The starting design is an 81-residue minibinder that lays its second helix against the target, a LexA repressor DNA-binding domain-containing protein.

Target sequence: MTKALLLTKKQLKVYDFINSHIDKERVPPTVREIAAHYKSVHSNVWRILRSLESSGYIKIHPAKPRGIEVLK

Starting design: LSEAELKALLRAERRRQRRAMGRAHIRKVADFIRKNAGTLSARELARKIDLMTNEFEYKLLKLDEKFANLRGEDPSAADDQ

Structure prediction before any mutation:
């Protein structure tokens, strides 16, 4: 588990932002909202989200509005 | 073919497929606007287009992962900046 928990600082920050957004707004953020928050391009945000998905922290539902689902 | 030449061909094919997907996305959005601008509000049009764009961007990401795997590289690494 320890190596599986070695998210980069960027990955951890984005995961924390997603959880905070759900807590505050009662819905997950969009990719656009994440990108705006970090002043980052969409492609960089997508790479981070896929890393979180492949590590089992989230599931991405690309056809659903606000389709980020937190699994952990 | 050398490993370097094969990787270069795979990068070129990836770029070609990304461009094709981009053109298809633009046509899909334009068609959606043409069909719906008279009946949907600006807010609803924007919401639907954003969803279409998210799905397109996810498909581009999956394409990039596919070609990184074909090159024997970590899909999470940015290699076409």
């Amino acid at each position: 588990m320890t190596k599986a928990l070695l998210l980069t600082k960027k990955q951890l920050k984005v995961y924390d932002f997603i959880n905070s957004h759900i807590d505050k707004e009662r819905v997950p953020p969009t990719v656009r909202e994440i990108a705006a928050h970090y002043k980052s391009v969409h492609s960089n945000v997508w790479r981070i989200l896929r890393s979180l998905e492949s590590s089992g922290y989230i599931k991405i539902h690309p056809a659903k509005p606000r389709g980020i689902e937190v699994l952990k | 073919l050398s490993e370097a030449e094969l990787k270069a061909l795979l990068r070129a094919e990836r770029r070609r497929q990304r461009r094709a997907m981009g053109r298809a996305h633009i046509r899909k959005v334009a068609d959606f606007i043409r069909k719906n601008a008279g009946t949907l509000s600006a807010r609803e049009l924007a919401r639907k287009i954003d969803l279409m764009t998210n799905e397109f961007e996810y498909k581009l990401l999956k394409l990039d992962e596919k070609f990184a795997n074909l090159r024997g590289e970590d899909p999470s690494a940015a290699d076409d900046q």

Binder Asn54, Glu57, Tyr58 and Leu61 gather around target Trp46. Binder Asp50 and Glu65 flank them, forming salt bridges with target Arg32 and Arg50 respectively. Nothing here is measured: all structures and effects on binding are computed.

Q: Binder Lys62 sits near the target's Arg50, another positive charge. If we swap lysine 62 to tryptophan, does the binder hold on any differently?

A: Yes, it is predicted to lose much of its hold. No reliable bound arrangement emerges, so contacts cannot say why. The starting design remains the running best.

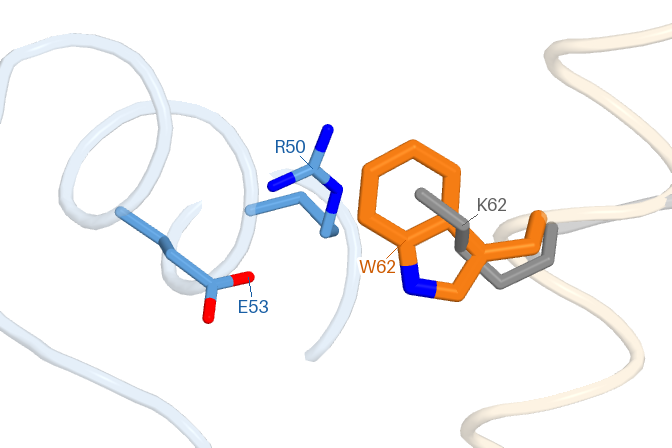
Lysine 62 to tryptophan is overlaid on the earlier pose, with the old side chain gray, the new orange, and target Arg50 and Glu53 blue. In every panel, a dashed line is a polar contact in that particular model; only those that persist from model to model count as bonds in the text.

Q: Binder Tyr58 rests against target Trp46, Ile60 and Pro62. Does tyrosine 58 to isoleucine make a better, worse or equivalent binder?

A: A far worse one, by prediction, with no dependable placement. A shorter, branched side chain may cover this nonpolar patch less well than a ring.

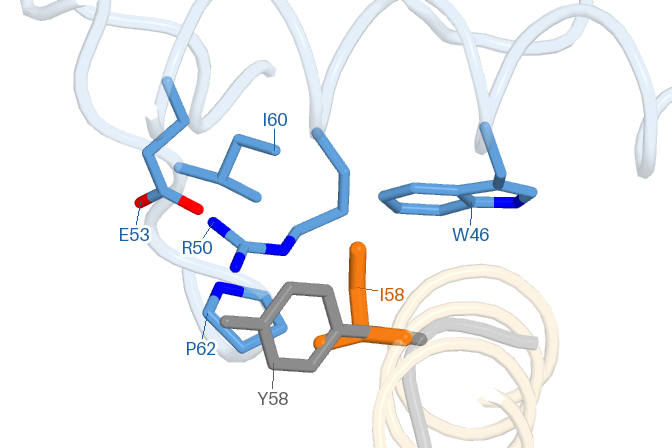
Tyrosine 58 to isoleucine is overlaid on the earlier pose beside target Trp46, Arg50, Glu53, Ile60 and Pro62.

Q: Binder Glu55 grazes Pro62 and Ala63 in a target loop. Does glutamate 55 to threonine compromise binding?

A: No, modelled binding is about the same, and the swap is not kept. Threonine skims the same residues, suggesting a peripheral position, while binder Leu51 loses contact with target Ala63.

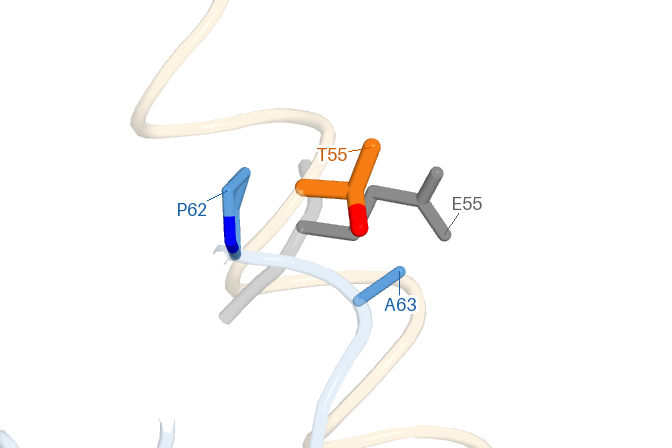
Glutamate 55 to threonine appears beside target Pro62 and Ala63.

Q: Binder Tyr58 covers the target's Trp46 patch, and Ser76, in the binder's third helix, brushes target Arg47 and Ser51. Do tyrosine 58 to phenylalanine and serine 76 to leucine push affinity up or down?

A: Up, in the prediction, and this variant becomes the running best. Phe58 keeps tyrosine's partners, Leu76 lightly meets target Arg50, Ser51 and Ser54, and binder Glu55 settles against target Ala63. Greater hydrophobicity may help, but neither swap can be credited alone.

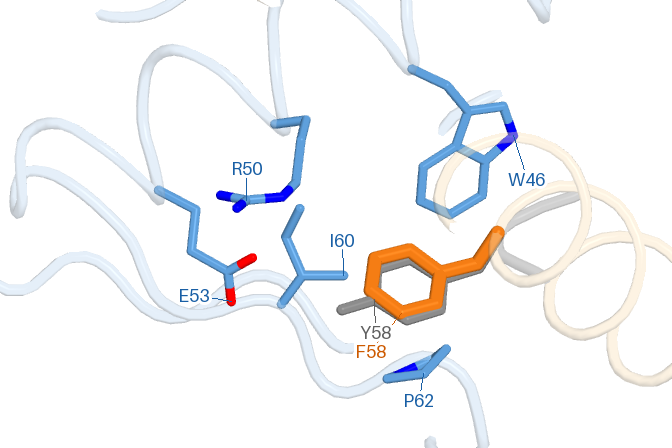
Tyrosine 58 to phenylalanine appears with target Trp46, Arg50, Glu53, Ile60 and Pro62.

Q: Binder Pro75, in the third helix, has no lasting target contact. Is proline 75 to phenylalanine a gain, loss or wash?

A: A computed gain, and it is carried forward. Phe75 lies against target Arg47 and makes a backbone hydrogen bond with it. The ring probably suits arginine's flat surface, and removing proline may also steady the helix.

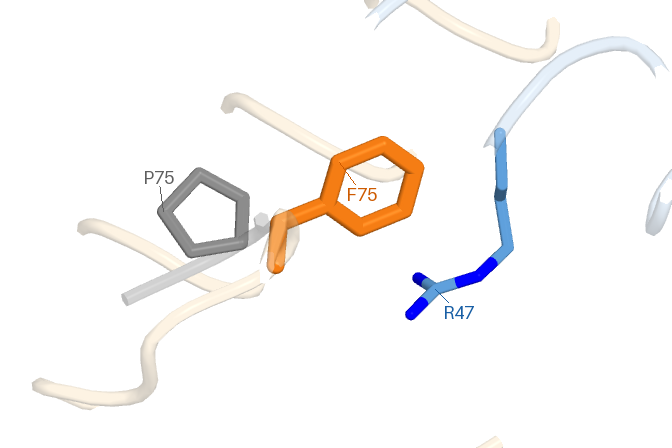
Proline 75 to phenylalanine appears beside target Arg47.

Q: Binder Glu57 hydrogen-bonds to target His42 and Trp46, and binder Leu76 now leans on target Arg50. Is the design improved by glutamate 57 to methionine with leucine 76 to phenylalanine?

A: It appears not; predicted binding worsens sharply. The binder shifts, with Met57 against target Ser43 and Trp46, and Phe76 against target Arg50, Ser51 and Ser54. Losing glutamate's hydrogen bonds is a plausible cause, though neither swap is tested separately.

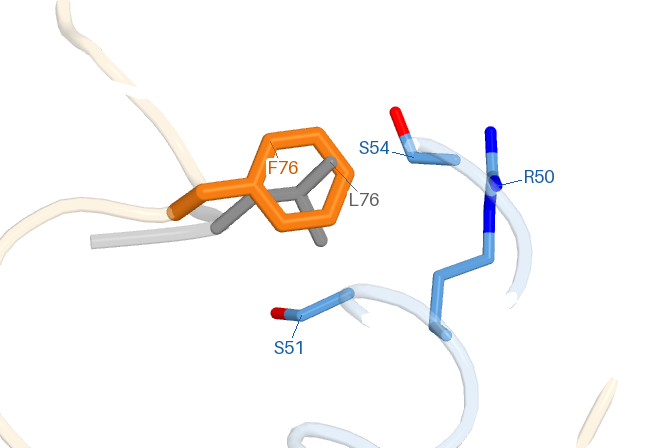
Leucine 76 to phenylalanine appears with target Arg50, Ser51 and Ser54.

Q: Binder Leu61 presses on Trp46, Arg47 and Arg50 along a target helix. If we swap leucine 61 to valine, does the hold change?

A: Yes, the binder is expected to hold on better, making this the running best. Val61 keeps target Trp46 and Arg50 but gives up Arg47. A more compact side chain may let the helices sit together more comfortably.

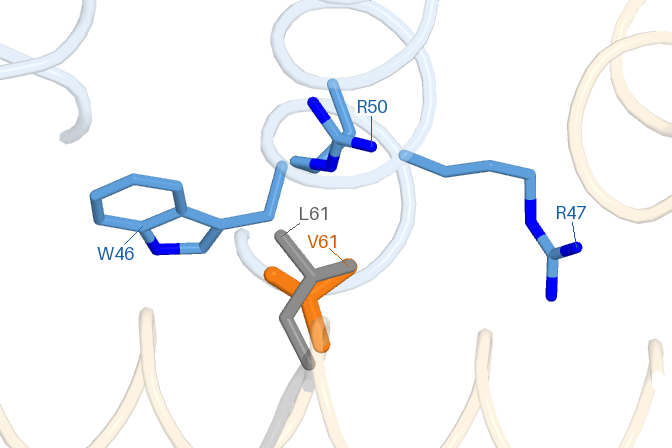
Leucine 61 to valine appears with target Trp46, Arg47 and Arg50.

Q: Binder Lys62 still neighbors target Arg50, while binder Leu63 has no consistent target partner. Is lysine 62 to tryptophan with leucine 63 to valine better, worse or equivalent?

A: Much worse, as modelled. The variant finds no convincing position on the target, echoing the earlier tryptophan result, although Val63 may contribute.

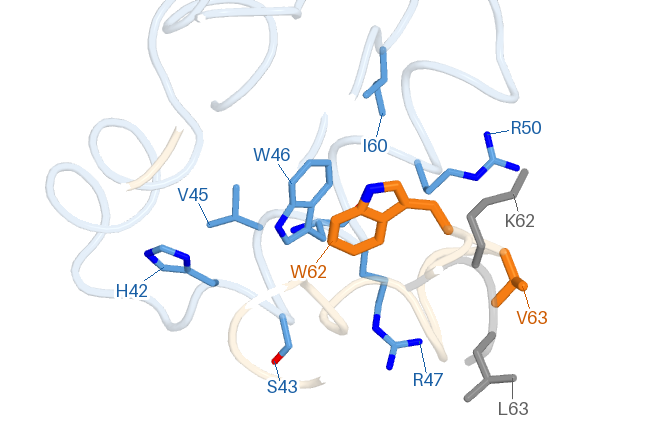
Lysine 62 to tryptophan and leucine 63 to valine are overlaid on the earlier pose, with target residues including Trp46, Arg47 and Arg50.

Q: Binder Ala42, in the second helix, makes no regular target contact. Does alanine 42 to proline, together with lysine 62 to tryptophan beside target Arg50, compromise binding?

A: Yes, predicted binding is compromised. Trp62 rests on target Arg50, but the running best's backbone hydrogen bond between binder Leu76 and target Ser51 disappears. Proline's own effect is unclear.

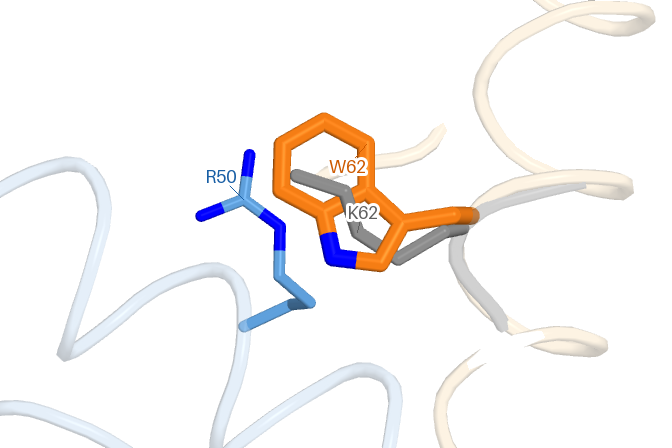
Lysine 62 to tryptophan appears beside target Arg50.

Q: Binder Val61 contacts target Trp46 and Arg50, and binder Leu76 contacts target Arg50 and Ser51. Which way do valine 61 to alanine and leucine 76 to aspartate push affinity?

A: Down, the model says. Ala61 hardly reaches valine's partners, and Asp76 only brushes target Thr8, Gln11 and Ser51. Both swaps remove nonpolar surface, which probably loosens the fit.

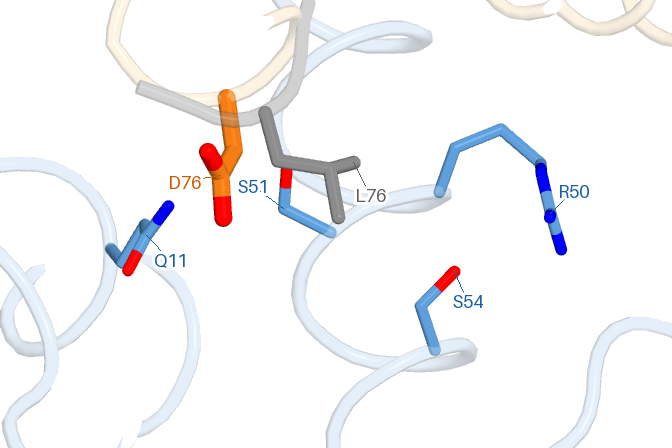
Leucine 76 to aspartate appears with target Gln11, Arg50, Ser51 and Ser54.

Q: A quick check on lysine 62 to tryptophan alone, next to target Arg50 in the current running best: gain, loss or wash?

A: A predicted loss. Trp62 meets target Arg50, but binder Leu76 loses its hydrogen bond, and binder Asp79 and Asp80 no longer nestle against target Arg47 and Thr8 respectively. The bulky ring seems to cost the third helix more than relieving charge repulsion returns.

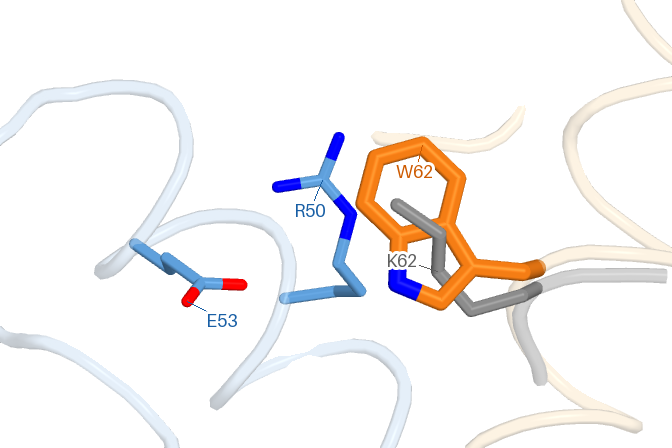
Lysine 62 to tryptophan appears with target Arg50 and Glu53.

Q: Binder Val61 sits against target Trp46 and Arg50. Is the design improved by valine 61 to alanine alone?

A: It appears not; computed binding worsens. Alanine only skims both residues, and despite some new contacts elsewhere, binder Leu76 loses its hydrogen bond. With leucine also trailing valine, this site seems to prefer an intermediate size.

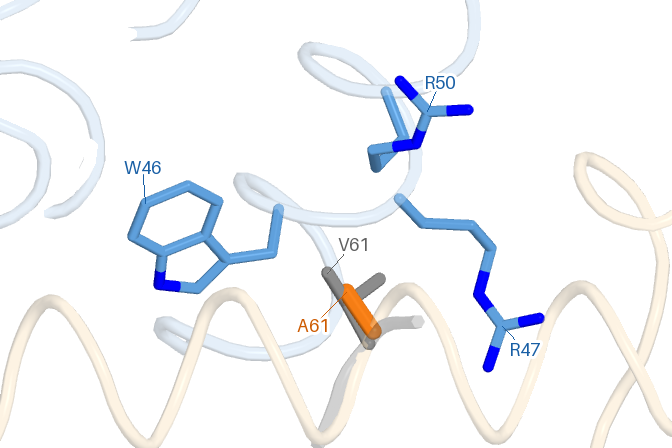
Valine 61 to alanine appears with target Trp46, Arg47 and Arg50.

Q: Binder Asp79, in the third helix, touches target Arg47 and Ile48, with a salt bridge to that arginine and a backbone hydrogen bond to target Lys10. Does aspartate 79 to valine change the hold?

A: Yes, the modelled hold weakens greatly. Val79 has no stable target contact, and binder Phe75 and Leu76 lose contacts too. The negative charge likely helps anchor this helix.

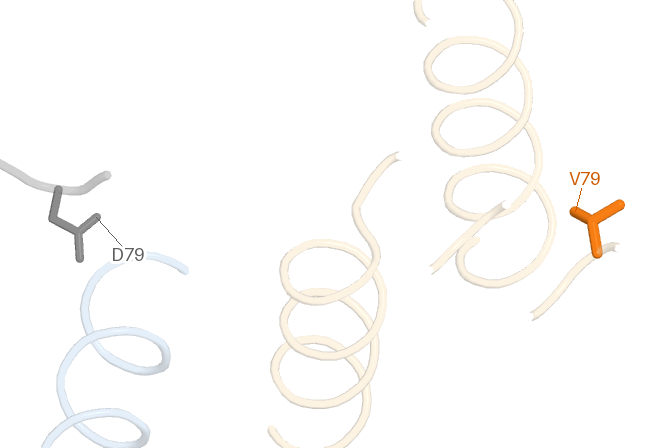
Aspartate 79 to valine is shown with the old binder overlaid on the new pose and no target residue near enough to draw.

Q: Binder Phe58 covers target Trp46, Ile60 and Pro62, while binder Asp79 pairs with target Arg47. Is phenylalanine 58 to isoleucine with aspartate 79 to serine better, worse or equivalent?

A: Far worse, by prediction. Ile58 misses target Ile60, and Ser79 makes no lasting contact. Earlier single swaps at these positions suggest that both could contribute.

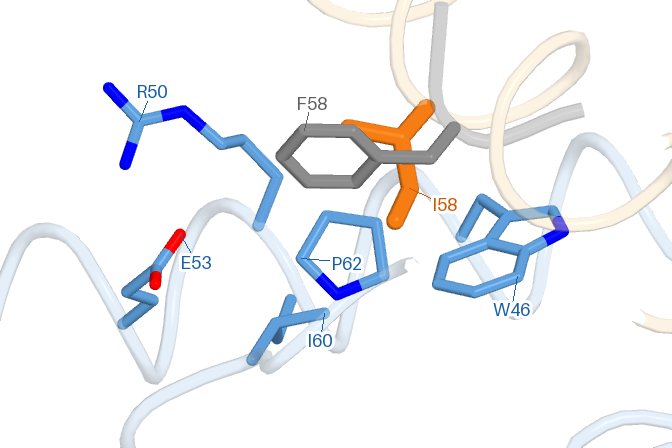
Phenylalanine 58 to isoleucine appears with target Trp46, Arg50, Glu53, Ile60 and Pro62.

Q: Binder Glu65 forms a salt bridge with target Arg50. Does glutamate 65 to glycine compromise binding?

A: Yes, severely in the model, which finds no trustworthy complex. Glycine removes the charge pair and tends to destabilize helices; either could matter.

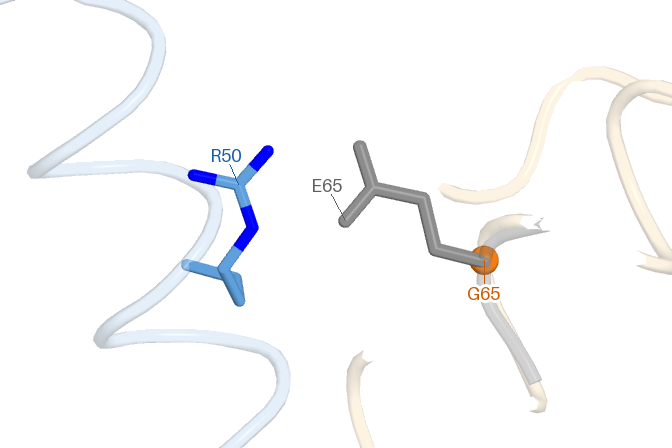
Glutamate 65 to glycine is overlaid on the earlier pose beside target Arg50.

Q: Binder Phe58 spans target Trp46, Ile60 and Pro62. Does phenylalanine 58 to leucine move affinity up or down?

A: Predicted affinity goes down. Leucine reaches the same residues, but binder Glu57 fits less closely against target His42 and binder Leu76 leaves target Ser51. Contacts gained elsewhere do not compensate, perhaps because a flat ring seats the whole binder better.

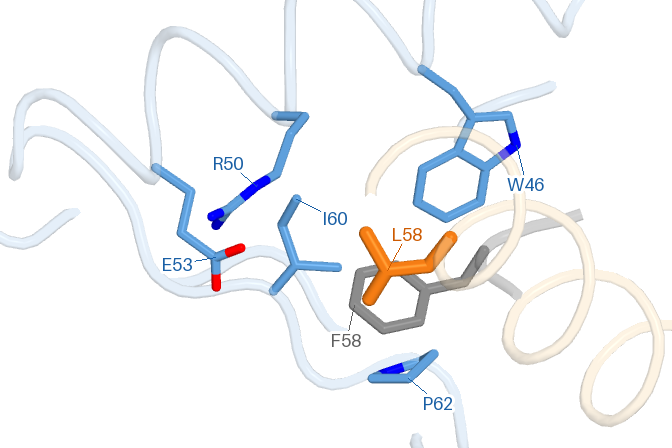
Phenylalanine 58 to leucine appears with target Trp46, Arg50, Glu53, Ile60 and Pro62.

Q: Binder Phe58 occupies that same patch, and binder Leu76 lies on target Arg50 and Ser51. Is phenylalanine 58 to arginine with leucine 76 to glycine a gain, loss or wash?

A: A large computed loss, with no reliable placement. Putting a charge on the nonpolar patch, removing leucine's side chain, or both could be responsible.

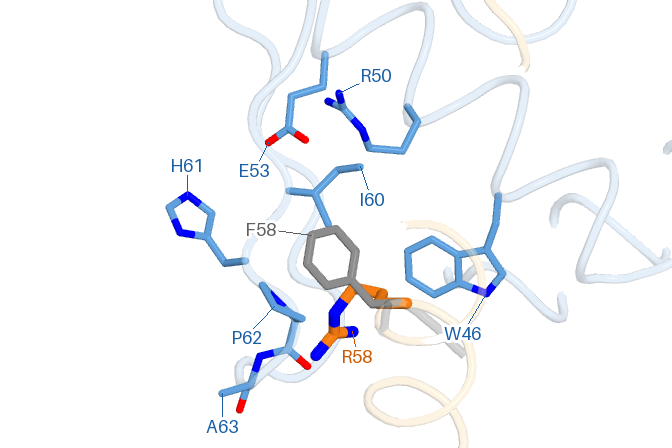
Phenylalanine 58 to arginine is overlaid on the earlier pose, with target residues including Trp46, Arg50, Ile60 and Pro62.

Q: Binder Leu51 tucks against Pro65 in a target loop. Is the design improved by leucine 51 to tryptophan?

A: It appears not; expected binding is much worse. Trp51 finds no steady partner, and binder Glu55, Leu76 and Asp79 lose packing. Tryptophan may be too large for this edge of the interface.

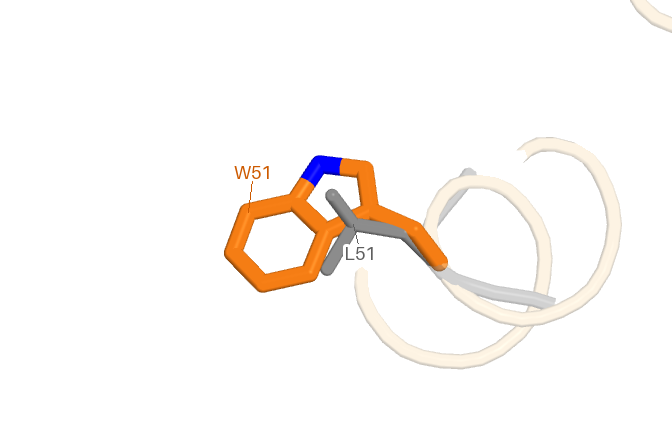
Leucine 51 to tryptophan is shown with the old binder overlaid on the new pose and no target residue near enough to draw.

The best design overall combines tyrosine 58 to phenylalanine, leucine 61 to valine, proline 75 to phenylalanine and serine 76 to leucine. It is predicted to bind far better than the start, with a confidently modelled interface.

Final design: LSEAELKALLRAERRRQRRAMGRAHIRKVADFIRKNAGTLSARELARKIDLMTNEFEFKLVKLDEKFANLRGEDFLAADDQ

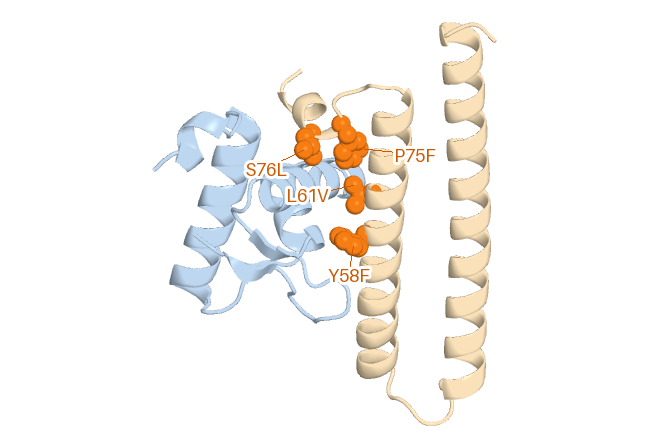
The final complex shows the target in pale blue, the binder in pale orange and the changed side chains as orange spheres.

Against this target, the predictions favor a snug nonpolar center on the binder's second helix: phenylalanine at 58 over target Trp46, Ile60 and Pro62, compact valine at 61, and leucine at 51 against target Pro65. Acidic binder residues surround it, with Glu57 hydrogen-bonding to target His42 and Trp46, Glu65 pairing with target Arg50, and Asp50, never varied, pairing with target Arg32. On the third helix, they favor phenylalanine at 75 and aspartate at 79 around target Arg47. Leucine at 76 also appears suitable, though it is never tested alone.

The predictions argue against tryptophan at binder positions 51 or 62, losing the ring at 58, shrinking 61 to alanine, and stripping the acidic side chains from 65, 79 and probably 57.